Target sequence, a MerR family DNA-binding transcriptional regulator from Paraburkholderia: MKIGELAARTGLTAHTIRYYERIGLIPYAVRDETGQRAYDRSVLEWIGFLGRLKTTGMPIQGMLRYAQLRAAGKATERERGELLAAHREAVRAQVAELQACLLVLDNKIEGYSHAMQRNENARNDKSDQRLPAGKPSRKRQAHALGD
Starting binder, a 94-residue minibinder of three helices: SKEEEILKELEEIIKQLEELQKKASGNPIEDKIIENLIKYFKLQAEIVKLDMEADKTIDKSDNDEAPHKIQKKIDKVFEQQRKILKKIAKLLKQ

This is the structural model for those sequences.
Amino acid sequence: MKIGELAARTGLTAHTIRYYERIGLIPYAVRDETGQRAYDRSVLEWIGFLGRLKTTGMPIQGMLRYAQLRAAGKATERERGELLAAHREAVRAQVAELQACLLVLDNKIEGYSHAMQRNENARNDKSDQRLPAGKPSRKRQAHALGD
Amino acid sequence: SKEEEILKELEEIIKQLEELQKKASGNPIEDKIIENLIKYFKLQAEIVKLDMEADKTIDKSDNDEAPHKIQKKIDKVFEQQRKILKKIAKLLKQ
């Protein structure tokens, strides 16, 4: 497959894929008959994994370390596991903070829903016609986090 | 594109948070948390824009310096996000 298809399938930019190649996160691509980079399925799967590490905020040096350990084979399996576990715990802490922020948002939104309900009740005293009910709206829309 | 859809969702979240921030509140800690959430999502949108910028600068051959510059910017923006989450964690403990 070509770099454009690889980018689309991994969710990375083609720019990032070329950078990964240059810095050693992935091996240099084989050039096809037209001089274009050609990538196989193993590179697709590997980049997909790196993309998840990047999306969760692992800096490039951490991903380079993991790539170096992976290239060294089964002997580094324990160290690779420890590196990923440390990253997982950092991400868990960030998720916990964002979940706590959801509770803050829910409390503030609920407070405004109660204030809106009181205001609508006061306005109903001035109008004989039935108004649309001031129901609480749905909570927040889905987050854009987590590609 | 997928990136454009994500960017639109982020901009809508930011808009809703900014509207929520303008409303009266009796809790200044909650207001500070919302302020930092807005900063967090603005930084997330910047990361998406940097990824889209990288796509626009792609060429048909190896390019020497542009990948390093854009990736360094992305890493710095993630670092800024982590600092914001640490500040939120401190506010949540109050």

Every structure, contact and outcome described here comes from computation, and none has been measured at the bench. Regulators of the MerR family typically bind DNA through an N-terminal domain and pair up through a long helix.

The site on the target has two parts. One is the long helix from Q94 to Y112, whose exposed face is largely greasy (L98, C101, V104, L105, I109, Y112) but also carries charge at E97 and K108. The other is formed by the N-terminal segments: T13 to I23, with Y19 and R22, and K54 to L64, with the loop residues G57, M58 and P59. In the starting model, helix 1 of the binder lays L17, L20 and K23 along the far end of the long helix. Helix 2 adds I33, I34, L37 and Y40 to the same surface and places D31 against K108 and D51 against K54 as salt bridges. Helix 3 spans both parts, with P67 at Y19, F78 and R82 at G57, and L85, I88, A89 and L92 along the long helix. This design is the first template, and each trial is compared with the template of its moment.

Trial 1 makes two replacements, A to T at position 54 in helix 2 and L to D at position 85 in helix 3. The pair is computed to be unfavorable, by a plain margin. Binder A54 has no steady contact with the target, whereas L85 rests on target Q94 and L98. The model gives neither new side chain a dependable position. A likely reason is that aspartate brings charge to a spot where leucine met greasy L98, but the two replacements were not separated. The template stays as it was.

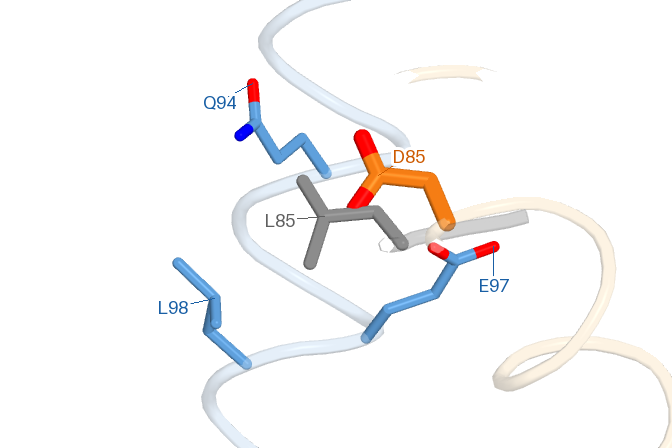
L to D at position 85 near target Q94, E97 and L98, with the old side chain in gray, the new one in orange and the target's residues in blue. Each close-up shows one of several predicted models, with close polar atoms joined by dashes; the text goes by what most predictions agree on, which may be fewer bonds.

Trial 2 is a single replacement in helix 1, L to Y at position 20. It is computed to be neutral, neither favorable nor unfavorable to any clear degree. L20 touches target K108, I109 and Y112; Y20 keeps I109 and Y112, loses K108, and its backbone gains a hydrogen bond to Y112. The binder also shifts, and L85 now reaches E97. Presumably the aromatic ring still offers enough greasy surface to stand in for leucine. The template is unchanged.

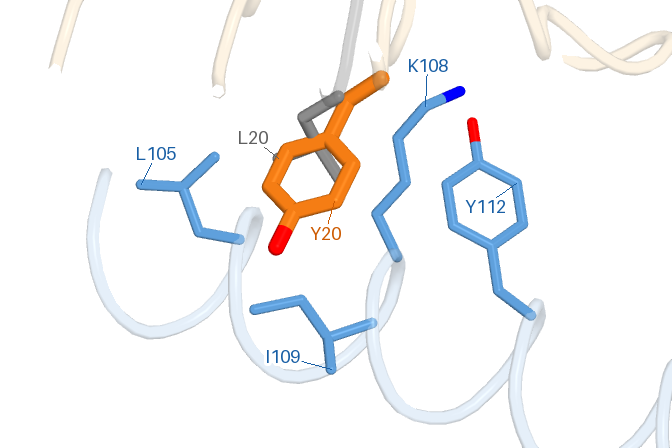
L to Y at position 20 beside target L105, K108, I109 and Y112.

Trial 3 combines E to S at position 3, in helix 1, with L to Y at position 85, in helix 3. Together they are computed to be strongly unfavorable. E3 makes no steady contact with the target, so attention falls on position 85, where leucine sits against Q94 and L98. Neither S3 nor Y85 is placed with confidence. Tyrosine is much bulkier than leucine and may not fit the same space, though the pair leaves the blame unassigned. The template is kept.

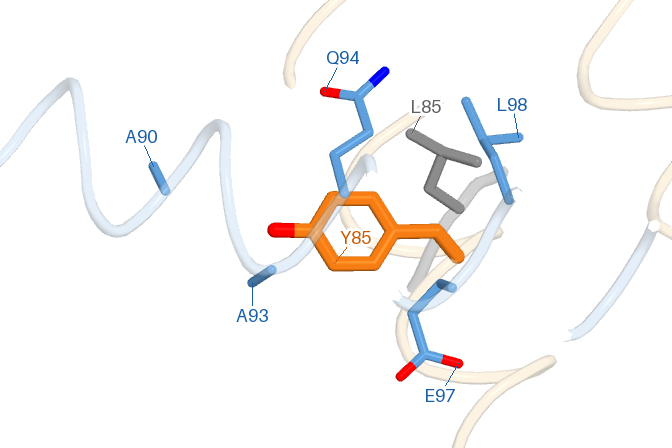
L to Y at position 85 among target A90, A93, Q94, E97 and L98.

Trial 4 changes S to V at position 25, in the loop after helix 1, and I to V at position 88, in helix 3. The pair is computed to be favorable, and it becomes the new template. The contacts do not explain why: S25 only grazes K108 and V25 has no lasting contact, while V88 touches C101 more lightly than I88 did. The binder shifts slightly and L85 gains E97, which may be part of the answer. Which replacement matters cannot be told from this trial.

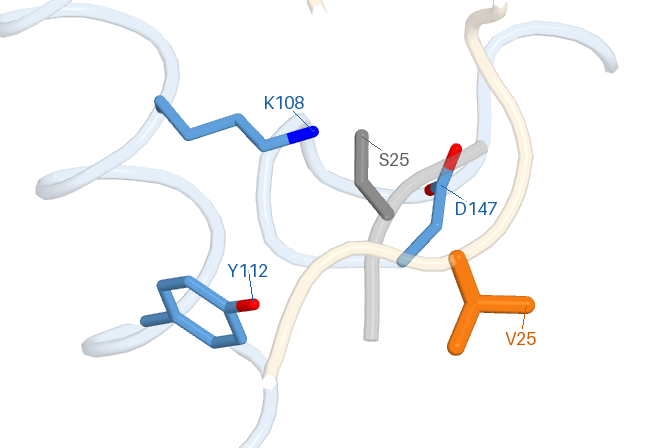
S to V at position 25, with target K108, Y112 and D147 drawn.

Trial 5 replaces F to L at position 78, in helix 3, facing the loop that holds G57. The result is computed to be strongly unfavorable. Both side chains rest on G57, so the listed contact is the same before and after and cannot account for so large an effect. One inference is that the broad, flat ring covers this loop better than the smaller leucine does. The template keeps F78.

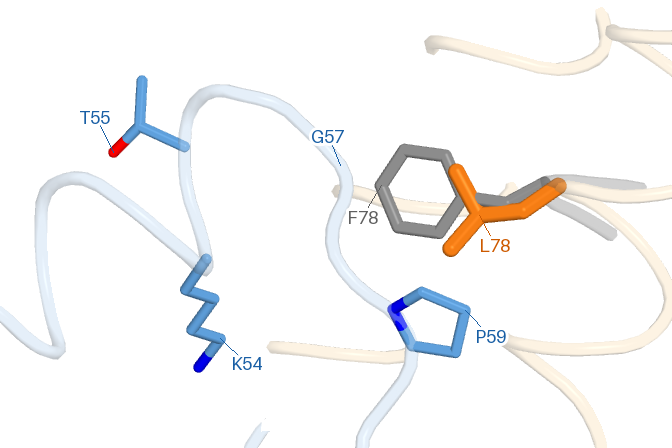
F to L at position 78 near target K54, T55, G57 and P59.

Trial 6 turns to the start of helix 2, with E to K at position 30. This, too, is computed to be strongly unfavorable. E30 lies against V104 on the long helix, and K30 has no position the model can vouch for. The replacement reverses the charge close to target K108, so repulsion between two positive side chains is a plausible cause. The template goes forward with E30.

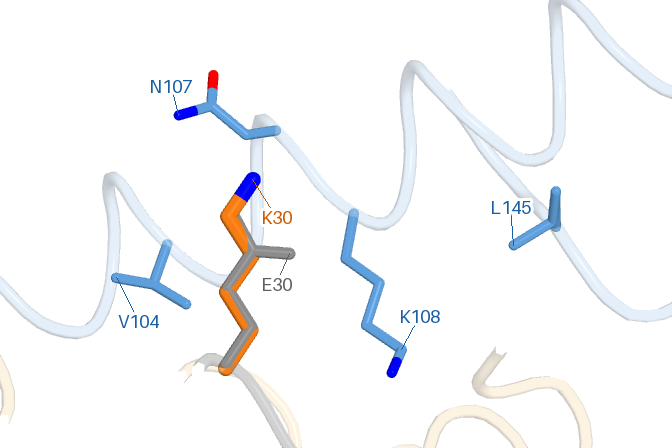
E to K at position 30 near target V104, N107, K108 and L145.

Trial 7 takes H to M at position 68, near the start of helix 3. It is computed to be favorable, and M68 enters the template. H68 touches only I60, while M68 reaches both I60 and I23. The likely gain is a longer, greasier side chain lying against two isoleucines, and since nothing else was changed, the improvement belongs to this replacement.

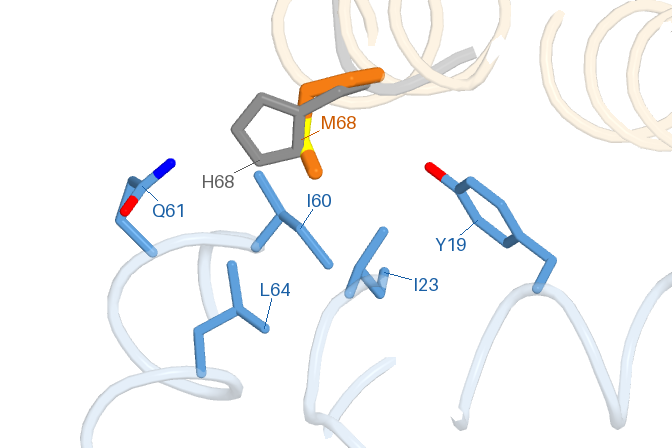
H to M at position 68 facing target Y19, I23, I60, Q61 and L64.

Trial 8 pairs L to Y at position 17, in helix 1, with D to K at position 75, in helix 3. The combination is computed to be strongly unfavorable. L17 rests on L105, and D75 touches P59 while its side chain hydrogen-bonds to the backbone of I60. Neither replacement is positioned reliably. Losing the aspartate's hydrogen bond may well hurt, as may crowding at position 17, and the trial cannot divide the cost. The template is left alone.

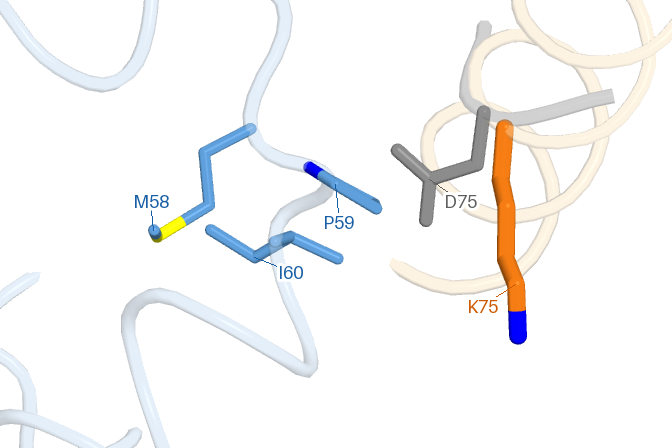
D to K at position 75 by target M58, P59 and I60.

Trial 9 replaces D to N at position 59, at the end of helix 2, and P to A at position 67, early in helix 3. The two are computed to be favorable together and are carried into the template. N59 keeps the hydrogen bond to T13 and also settles against that residue, and A67 still touches Y19, as P67 did. Nearby, binder D62 gains a hydrogen bond to H15 and a salt bridge with R22, and Q71 gains contact with Y19. These new polar links probably help, but neither replacement can claim the gain alone.

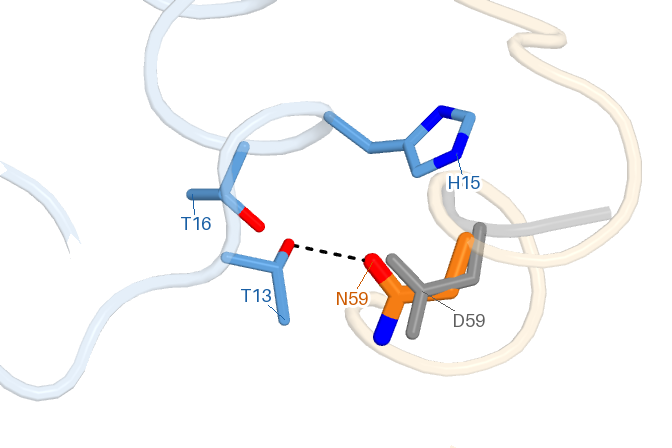
D to N at position 59 next to target T13, H15 and T16.

Trial 10 returns to position 68 with M to Q. The outcome is computed to be unfavorable, by a plain margin. M68 lies on I23 and I60; Q68 holds I23, picks up Y19 and gives up I60, while R82 elsewhere loses Q94. The two side chains are similar in length, so polarity is the likelier culprit: an amide is a poorer partner for isoleucine than a thioether chain. M68 remains in the template.

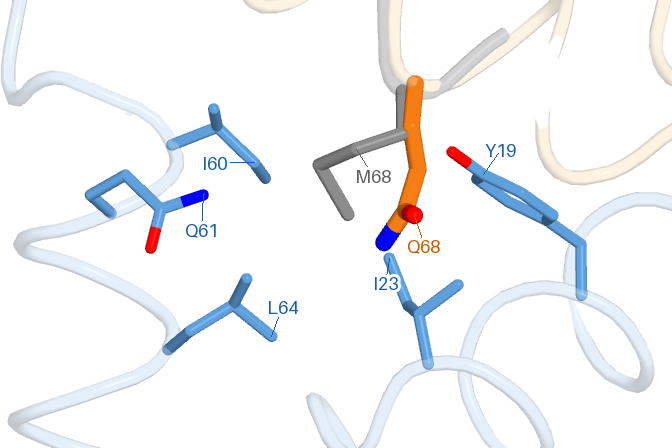
M to Q at position 68 with target Y19, I23, I60, Q61 and L64.

Trial 11 makes K to L at position 23, in helix 1, and Y to F at position 40, in helix 2. As a pair they are computed to be neutral. L23 stays against Y112 as K23 did, and its backbone gains a hydrogen bond to K108; F40 rests on L98 just as Y40 does. Since F40 lacks only a hydroxyl, that group seems to matter little here, unless one replacement masks the other. The template does not change.

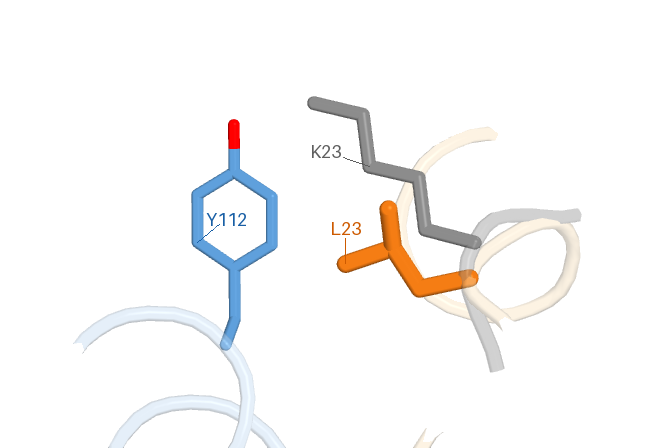
K to L at position 23 against target Y112.

Trial 12 tries L to M at position 20 in helix 1. It is computed to be neutral. In the current template L20 touches K108 and I109; M20 keeps I109, exchanges K108 for Y112, and forms a backbone hydrogen bond to Y112, with V25 also reaching that tyrosine. One greasy side chain replaces another of similar size, which fits the lack of effect. L20 stays.

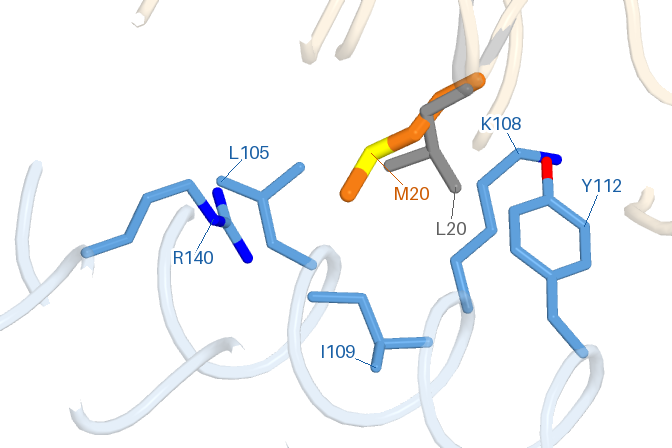
L to M at position 20 near target L105, K108, I109, Y112 and R140.

Trial 13 joins K to M at position 23, in helix 1, with L to K at position 85, in helix 3. The pair is computed to be strongly unfavorable. M23 still rests on Y112. K85 keeps Q94 and E97 but loses L98, and with it Y40 loses L98 and R82 loses Q94. Even with acidic E97 nearby, a charged lysine seems a poor substitute for leucine against L98, though M23 was not tested apart. The template stands.

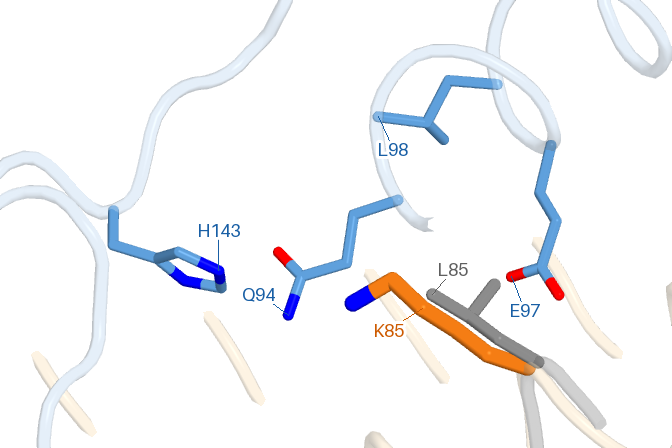
L to K at position 85 near target Q94, E97, L98 and H143.

Trial 14 trims helix 1 twice, L to V at position 17 and L to T at position 20. Together they are computed to be neutral. V17 holds L105, while T20 only brushes K108 and I109. Elsewhere I34 gains V104 and V88 gains firmer contact with C101, but L37 loses L105. Those gains may offset the smaller side chains. The template is retained.

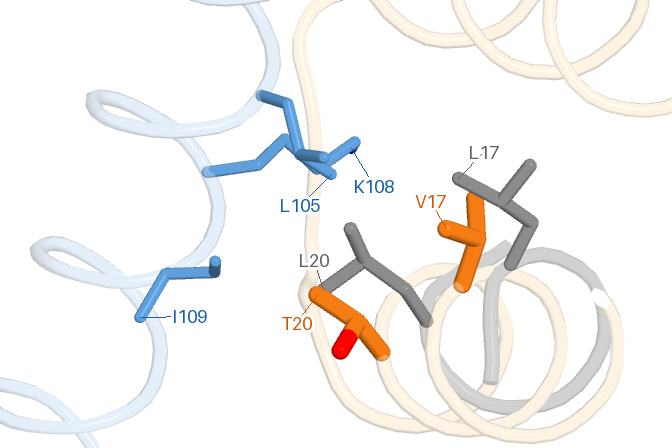
L to V at position 17 and L to T at position 20 beside target L105, K108 and I109.

Trial 15 places I at position 20 in helix 1, replacing L. The change is computed to be neutral. I20 keeps K108, exchanges I109 for Y112 and adds a backbone hydrogen bond to Y112, while R82 loses Q94. Isoleucine is as greasy as leucine and about the same size, so a small effect is unsurprising. L20 is kept.

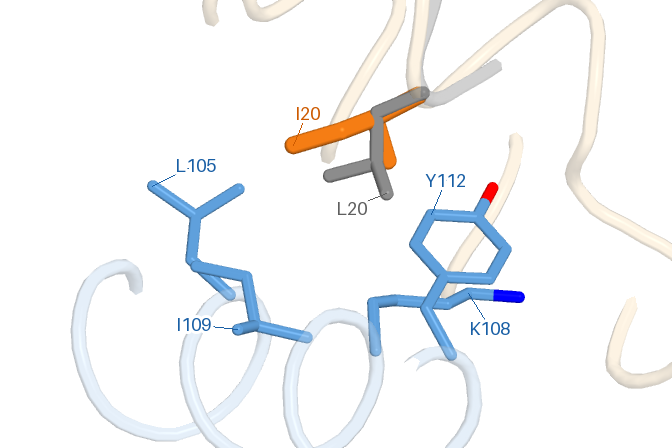
L to I at position 20 by target L105, K108, I109 and Y112.

Trial 16 takes V to I at position 88 in helix 3, restoring the starting residue. It is computed to be neutral. I88 rests on C101, which V88 only grazes, yet the fuller contact brings no clear benefit, perhaps because one extra carbon adds little here. The template keeps V88.

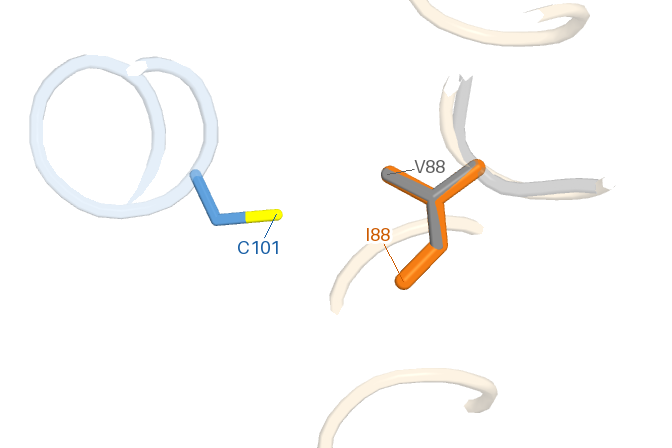
V to I at position 88 facing target C101.

The best design is therefore the template set in trial 9, which carries V25, N59, A67, M68 and V88 and is computed to be far more favorable than the starting binder: SKEEEILKELEEIIKQLEELQKKAVGNPIEDKIIENLIKYFKLQAEIVKLDMEADKTINKSDNDEAAMKIQKKIDKVFEQQRKILKKVAKLLKQ

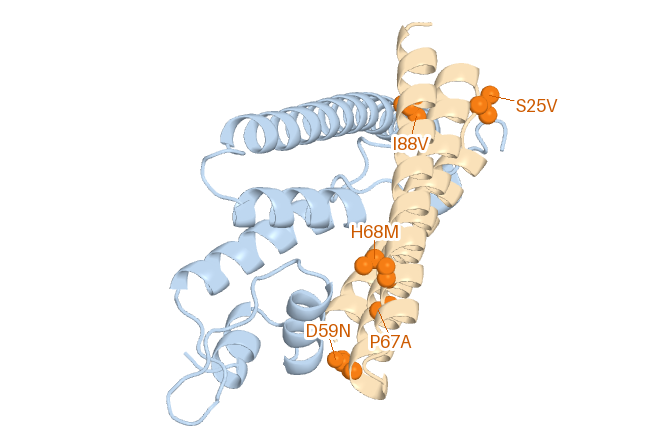
The whole complex, with the target in pale blue, the binder in pale orange and the side chains that differ from the start as orange spheres.

What this target wants, as far as the predictions go, is a greasy spine with charge placed around it. Along the long helix, they favor leucine at position 85, against L98: aspartate, tyrosine and lysine all came out worse, though each arrived with a second replacement. Position 20 is forgiving, since Y, M and I are each neutral there, as is T alongside V17. At position 17, valine is tolerated in that same pair, while tyrosine appeared only in a strongly unfavorable one. Position 88 accepts V or I, and position 23 appears to accept leucine.

Against the N-terminal segments, the clearest preferences are for an aromatic ring at position 78, by G57, and a long, nonpolar side chain at position 68, where methionine is favored over both histidine and glutamine beside I23 and I60. Asparagine at 59 and alanine at 67 are favored as a pair, next to T13 and Y19.

For charge, the predictions favor acidic binder residues near the target's basic ones. D31 meets K108, D51 meets K54, and D62 and D64 meet R22, although none of these four was itself varied. Lysine is best avoided at position 30, and probably at 75, where aspartate bonds to the backbone of I60, though that test also changed position 17. In short, the predictions favor keeping the greasy contacts greasy, keeping the ring at 78, and keeping positive charge away from K108.